The target is a protein from Pseudomonas viridiflava, or possibly one domain of it, belonging to the LprI family of lysozyme inhibitors. Its binding site is mostly helical, with neighbouring loops, and mixes charged, polar and hydrophobic side chains.

Target sequence: MRKGRKNTADARLNDSYKKLIARAQRQYRSDARLGDEFKAKLKESQRAWLKLRDTNCPLEAFEIEVGQAAYLTTINNCVAGMSLERAAYLDKVLPDI

Starting minibinder, 63 residues: EETEEEEELESLEDDPEMARSFVKNRIRQSMPPKEAIALVEKMKKMSDEEFFKEARKVLRAIQ

Predicted structure:
């Protein structure tokens, strides 16, 4: 139970998401309407992605009974993998120039 | 003193969907399957205000 681990998949996802928000605020600071539109689209995209992840990962655990330890291990591994891929994608959206 | 998980939760206050995702992941990582699923479903039904209040308690309890 180590508390200091900052490189978990969900920590990476959160960091990438927050950094993208900050990047958009910087890039559109002269045009608040465009910045607000970007953030609204990002929020909707993230909501859809969270739904995709959370409906996909149970498929990977489909044949595992819920009471077995392997059920959550399979879910957690799937969630971590998909979250790292999403974080990498978010890091490339709206790159600094 | 505030844990790293509580600090992460606080950083997501403006993004409730991300906060709910974070807490759900920690619950699944920390509890037996049936307990984890039951708690996740219970918290899914909470308003955002109720959720954040309960989430702080949950994150402290699973340290």
């Amino acid at each position: 139970m180590r508390k200091g681990r900052k490189n978990t998949a969900d920590a990476r996802l959160n960091d990438s998401y927050k950094k993208l928000i900050a990047r958009a605020q910087r890039q559109y600071r002269s045009d608040a309407r465009l910045g607000d539109e970007f953030k609204a689209k990002l929020k909707e995209s993230q909501r859809a992605w969270l739904k995709l992840r959370d409906t996909n990962c149970p498929l990977e655990a489909f044949e595992i009974e819920v009471g077995q330890a392997a059920y959550l291990t399979t879910i957690n591994n799937c969630v971590a993998g998909m979250s790292l891929e999403r974080a990498a994608y978010l890091d490339k959206v709206l790159p600094d120039i | 003193e505030e844990t790293e998980e509580e600090e992460e939760l606080e950083s997501l206050e403006d993004d409730p969907e991300m906060a709910r995702s974070f807490v759900k992941n920690r619950i699944r990582q920390s509890m037996p399957p049936k307990e984890a699923i039951a708690l996740v479903e219970k918290m899914k039904k909470m308003s955002d205000e109720e959720f954040f209040k309960e989430a702080r308690k949950v994150l402290r309890a699973i340290q």

All structures and binding effects here are computed, not measured. Each mutant is made from, and compared with, the working design, meaning the best binder so far.

The first mutant is p.Met18Leu. The binder's Met18, in its second helix, nestles against target Leu13, Asn14, Tyr17 and Gln46. This mutant is predicted to be a far weaker hit than the working design and is dropped. No reliable bound arrangement emerges. Leucine is also hydrophobic, but its shorter, branched side chain probably cannot fit where flexible methionine does.

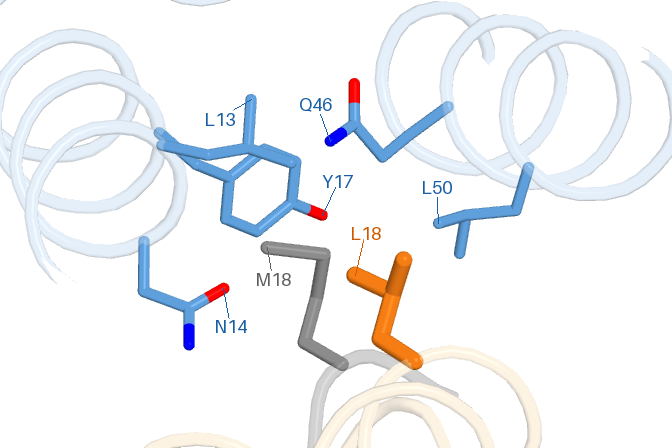
p.Met18Leu, with the old side chain in gray, the new in orange, and target Leu13, Asn14, Tyr17, Gln46 and Leu50 in blue. Throughout, dashed lines are the polar contacts of just the one model drawn; the description keeps to bonds found in a majority of the models.

In p.Glu17Leu/p.Phe22Gln, both mutations fall in the second helix, where Glu17 forms a salt bridge with target Arg47 and Phe22 rests on target Asp10. With these in place, the binder is expected to hold the target more loosely, so neither stays. Leu17 lies against target Gln46, Arg47 and Leu50, Gln22 only grazes target Asp10 and Asn14, and binder Asp15 loses target Tyr17. Losing the charge pair, the ring or both could be responsible.

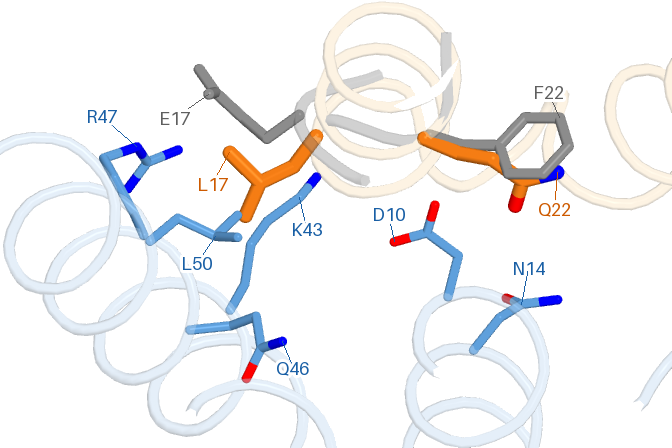
p.Glu17Leu/p.Phe22Gln beside target Asp10, Asn14, Gln46, Arg47 and Leu50.

The mutation p.Thr3Ser alters a residue near the binder's N-terminus with no lasting target contact. The variant should bind about as well as the working design, which is retained. Ser3 finds no steady partner either, so the missing methyl group probably matters little.

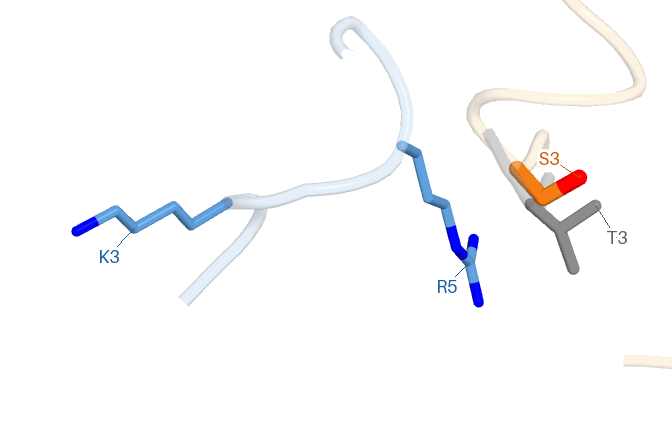
p.Thr3Ser near target Lys3 and Arg5.

With p.Phe22Ile, the ring resting on target Asp10 gives way to a branched aliphatic group. Predicted binding appears greatly diminished, and Phe22 stays. Ile22 touches target Asp10 and Asn14, while binder Arg26 loses target Thr8 and Asp10, and binder Glu8 stops leaning on target Asn14. Hydrophobicity alone seems insufficient: a side chain branching next to the backbone may sit poorly where a flat ring fits.

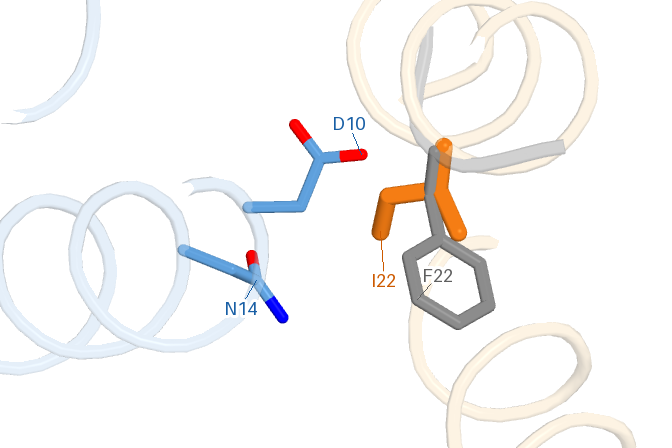
p.Phe22Ile with target Asp10 and Asn14.

Next comes p.Ser21Ala/p.Ala36Leu. Ser21, in the second helix, hydrogen-bonds to target Arg53, and Ala36, in the third, just brushes target Leu72. The mutant is modelled as a far weaker hit and is set aside. It has no dependable placement on the target. The missing hydroxyl, crowding by the larger leucine, or both might explain this.

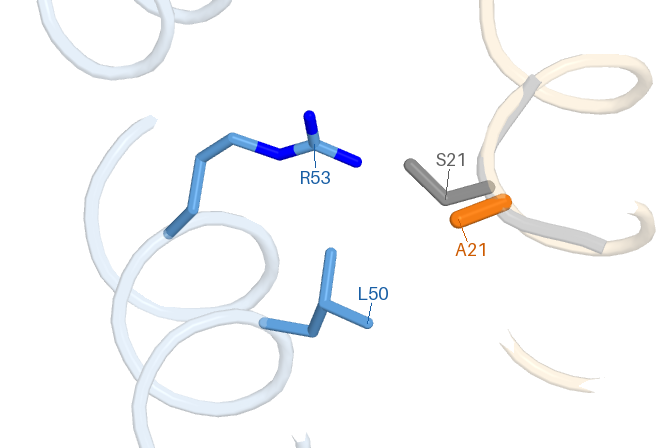
p.Ser21Ala with target Leu50 and Arg53.

The mutation p.Gln63Glu adds charge to the binder's last residue, which has no steady target partner. Once it is introduced, the binder is predicted to bind much as before, and Gln63 is kept. Glu63 only skims target Arg5, probably too lightly for the opposite charges to help.

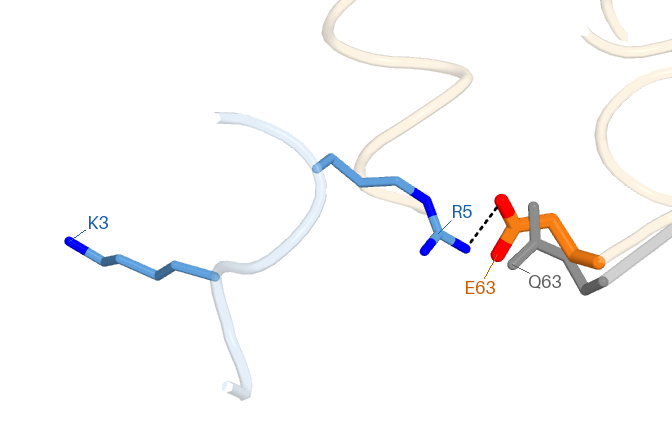
p.Gln63Glu near target Lys3 and Arg5.

The mutant p.Glu17Asp/p.Gln29Glu shortens the acid paired with target Arg47 and charges a second-helix residue that grazes target Asp10 and Asn76. It should bind more tightly, according to the prediction, and becomes the working design. Asp17 keeps the salt bridge and also presses against Arg47, whereas Glu29 only brushes target Lys6 and Asn76. A snugger charge pair is a plausible reason, although this mutant cannot separate the two mutations.

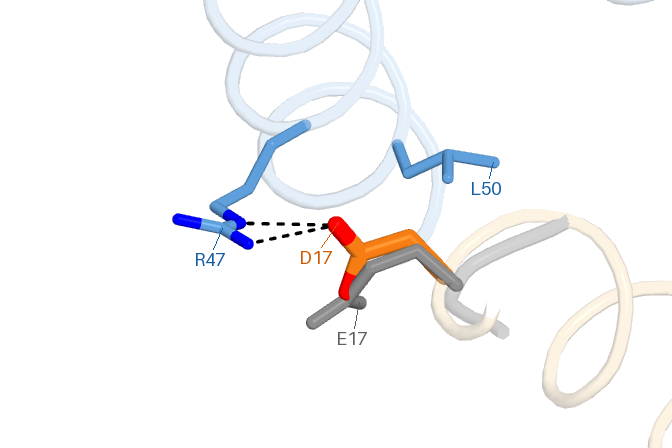
p.Glu17Asp with target Arg47 and Leu50.

In p.Asp17Glu/p.Phe22Tyr, the acid bridging to target Arg47 is lengthened again, and a hydroxyl is added to the ring that now lightly touches target Asp10 and Asn14. Computed binding appears diminished, so the working design stands. Glu17 still leans on Arg47 but makes no salt bridge, while Tyr22 touches what Phe22 did. The lost bridge is the likelier cause.

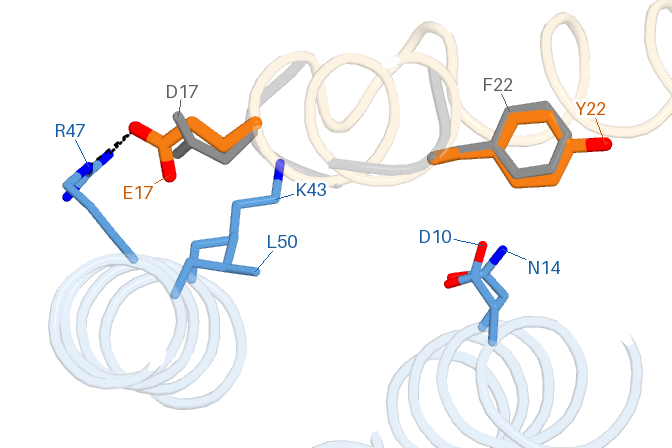
p.Asp17Glu/p.Phe22Tyr with target Asp10, Asn14, Lys43, Arg47 and Leu50.

The mutant p.Glu8Lys/p.Arg28Gln spans two helices. Glu8, in the first, hydrogen-bonds to target Asn14 and forms a salt bridge with target Lys18. Arg28, in the second, lies on target Leu72 and Ile75 and hydrogen-bonds to target Asn76. This binder is predicted to be a far weaker hit and is discarded. Those contacts vanish: Lys8 sits near the like-charged target Lys3, and Gln28 bonds to target Lys6. Charge reversal and lost hydrophobic cover may both contribute.

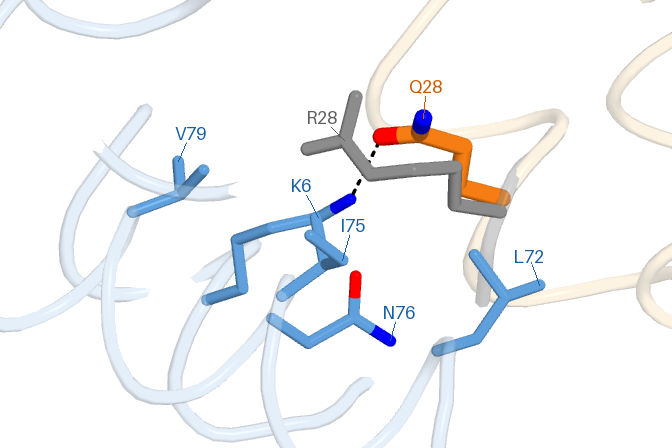
p.Arg28Gln with target Lys6, Leu72, Ile75, Asn76 and Val79.

The mutation p.Met31Leu lies in the loop after the second helix, where Met31 scarcely reaches target Leu72. With it, the binder is expected to bind as before, and Met31 remains. Leu31 makes the same glancing contact, suggesting that either shape is acceptable at this edge.

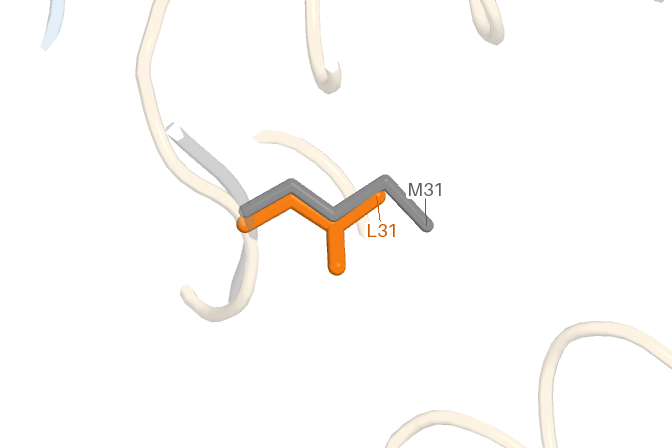
p.Met31Leu, with no target residue close enough to be drawn.

In p.Arg26His/p.Glu29Asp, the second helix's Arg26 starts out in a salt bridge with target Asp10, while Glu29 brushes target Lys6 and Asn76. The variant should bind about as well as the working design and is not adopted. His26 has no steady contact, Asp29 grazes only Asn76, and binder Met18, Arg28 and Pro33 lose some contacts. The bridge appears dispensable, perhaps because water competes for the charges.

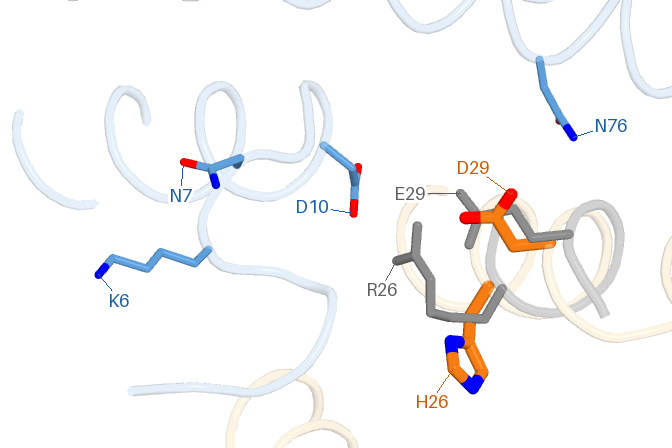
p.Arg26His/p.Glu29Asp with target Lys6, Asn7, Asp10 and Asn76.

The mutation p.Glu5Asp shortens a first-helix acid with no persistent target partner. Predicted binding appears essentially unaffected, so Glu5 stays. Asp5 gains a salt bridge with target Arg5, while binder Arg26 loses its bridge to target Asp10. These may offset each other, or neither may matter much.

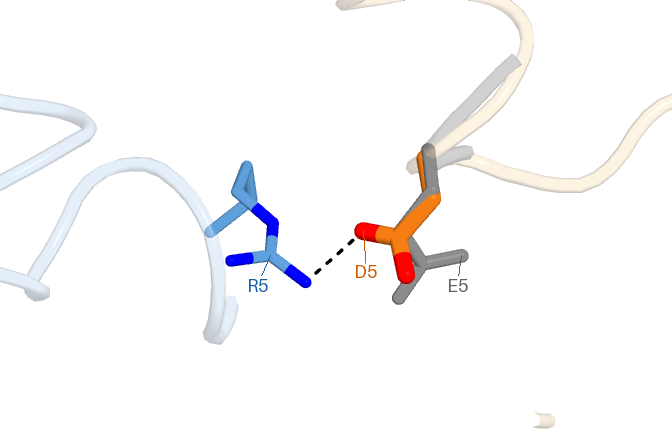
p.Glu5Asp with target Arg5.

Now p.Phe22Tyr is made alone, on the ring that skims target Asp10 and Asn14. The binder is modelled as a comparable hit, and Phe22 is retained. Tyr22 keeps the same light contacts. Since tyrosine is tolerated, the earlier decline with p.Asp17Glu/p.Phe22Tyr points to position 17, where the shorter acid seems preferred.

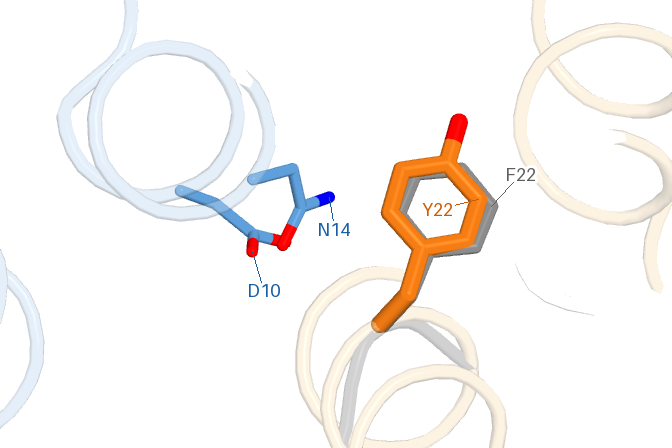
p.Phe22Tyr with target Asp10 and Asn14.

In p.Ser11Gln/p.Lys34Leu, first-helix Ser11 hydrogen-bonds to target Lys18, and third-helix Lys34 rests on target Gly67. With both replaced, the binder is predicted to bind much as before, and neither mutation is kept. Gln11 still bonds to Lys18, adding a backbone hydrogen bond, and Leu34 still covers Gly67. Binder Glu8 loses its salt bridge, and binder Asp14 and Asp15 lose hydrogen bonds to target Lys43 and Tyr17, so gains and losses may balance.

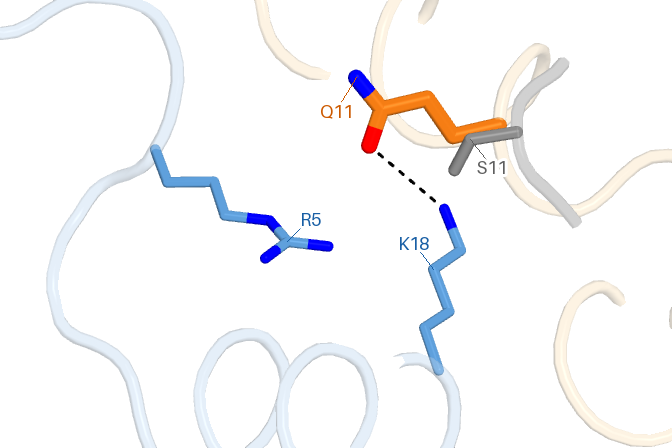
p.Ser11Gln with target Arg5 and Lys18.

The mutant p.Asn25Arg/p.Pro33Val replaces Asn25, which hydrogen-bonds from the second helix to target Asp10, and Pro33, which sits on target Gly67 and Leu72 from the third. It should bind far less tightly, by prediction, and is dropped. No convincing complex is obtained. Arginine may be too long despite its complementary charge, or proline's rigid ring may be needed to shape the helix start.

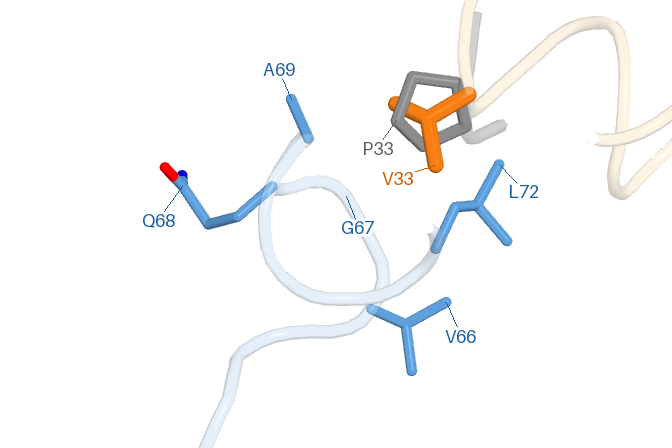
p.Pro33Val with target Val66, Gly67, Gln68, Ala69 and Leu72.

The mutation p.Arg28Tyr replaces the arginine that covers target Leu72 and Ile75 and hydrogen-bonds to target Asn76. In its presence, computed binding appears enhanced, and this becomes the working design. Tyr28 keeps the packing and the backbone hydrogen bond to Asn76, though the side-chain bond goes and binder Ile37 leaves target Val66. A broad aromatic ring probably suits this hydrophobic patch better than a charged, flexible chain.

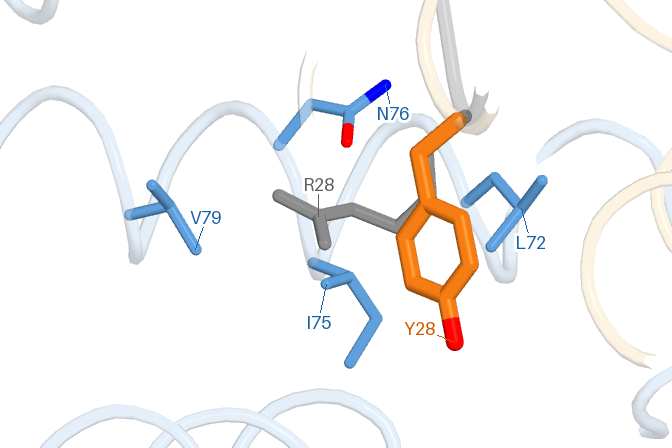
p.Arg28Tyr with target Leu72, Ile75, Asn76 and Val79.

With p.Ser21Val, the hydroxyl bonded to target Arg53 is exchanged for a bulkier nonpolar group. The binder is predicted to be a far weaker hit, so Ser21 stays. As with the mutant containing Ala21, no trustworthy bound structure results. Both lack the hydroxyl, suggesting that its hydrogen bond matters, and valine may also crowd the site.

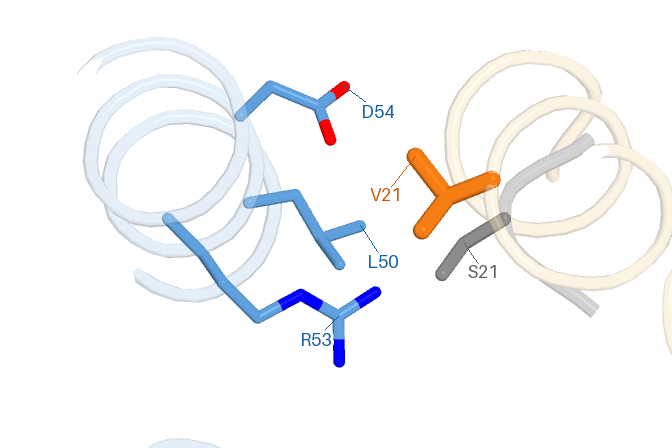
p.Ser21Val with target Leu50, Arg53 and Asp54.

In p.Glu8Tyr/p.Arg26Asn, Glu8 initially engages target Asn14 and Lys18, and Arg26 packs and pairs with target Asp10. With these mutations, the binder is expected to bind more loosely, and both are rejected. Tyr8 bonds to and leans on Asn14 but lacks the Lys18 bridge, while Asn26 only grazes target Asn7. Binder Asp15 also loses target Tyr17. The earlier tolerance of His26 makes position 8 the likelier cause, though it is not isolated.

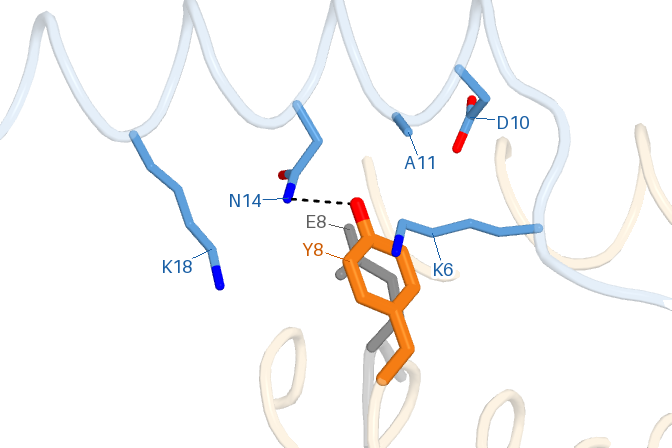
p.Glu8Tyr with target Lys6, Asp10, Ala11, Asn14 and Lys18.

The mutation p.Arg26Ser puts a small polar residue in place of the arginine paired with target Asp10. This variant should bind about as well as the working design, which stands. Ser26 makes no steady target contact, again suggesting that this salt bridge contributes little.

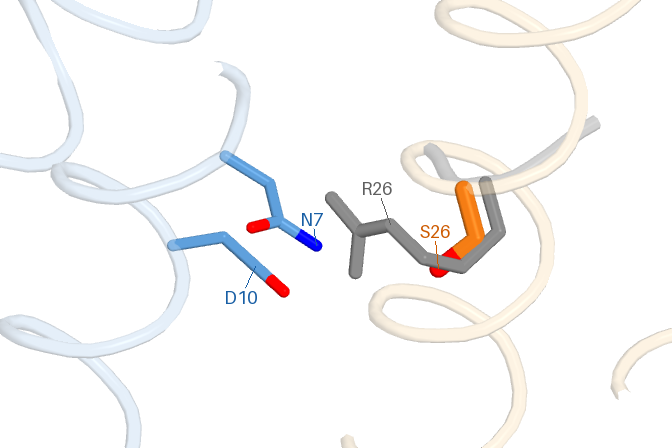
p.Arg26Ser with target Asn7 and Asp10.

The best design overall carries p.Glu17Asp/p.Arg28Tyr/p.Gln29Glu. It is predicted to bind far better than the starting binder, with a confidently modelled interface.

Final sequence: EETEEEEELESLEDDPDMARSFVKNRIYESMPPKEAIALVEKMKKMSDEEFFKEARKVLRAIQ

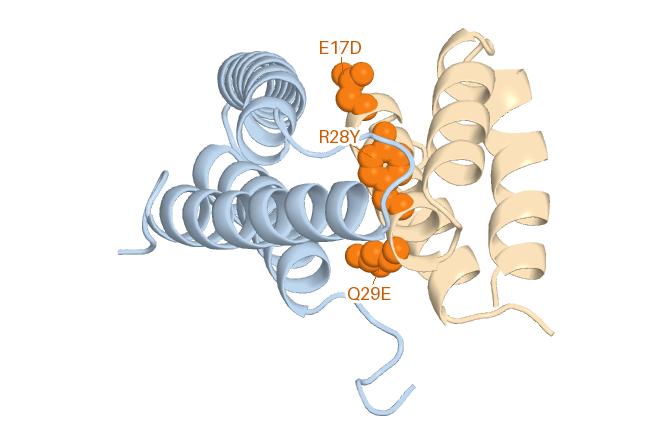
The final complex, with the target in pale blue, the binder in pale orange, and side chains that differ from the start as orange spheres.

For this target, the predictions favor an interface carried by the binder's second helix. They favor a short acid at position 17 for target Arg47, flexible methionine at 18 against target Leu13, Asn14, Tyr17 and Gln46, and a small hydroxyl at 21 for target Arg53. An aromatic ring suits position 22, beside target Asp10 and Asn14, and tyrosine suits 28, over target Leu72 and Ile75. Binder Glu8, Asn25 and Pro33 are worth keeping, although they were changed only alongside other residues. Binder positions 3, 5, 11, 26, 29, 31, 34 and 63 appear more forgiving. The substitutions to avoid, on these predictions, are branched hydrophobic residues at 18, 21 and 22, and probably a longer or uncharged side chain at 17.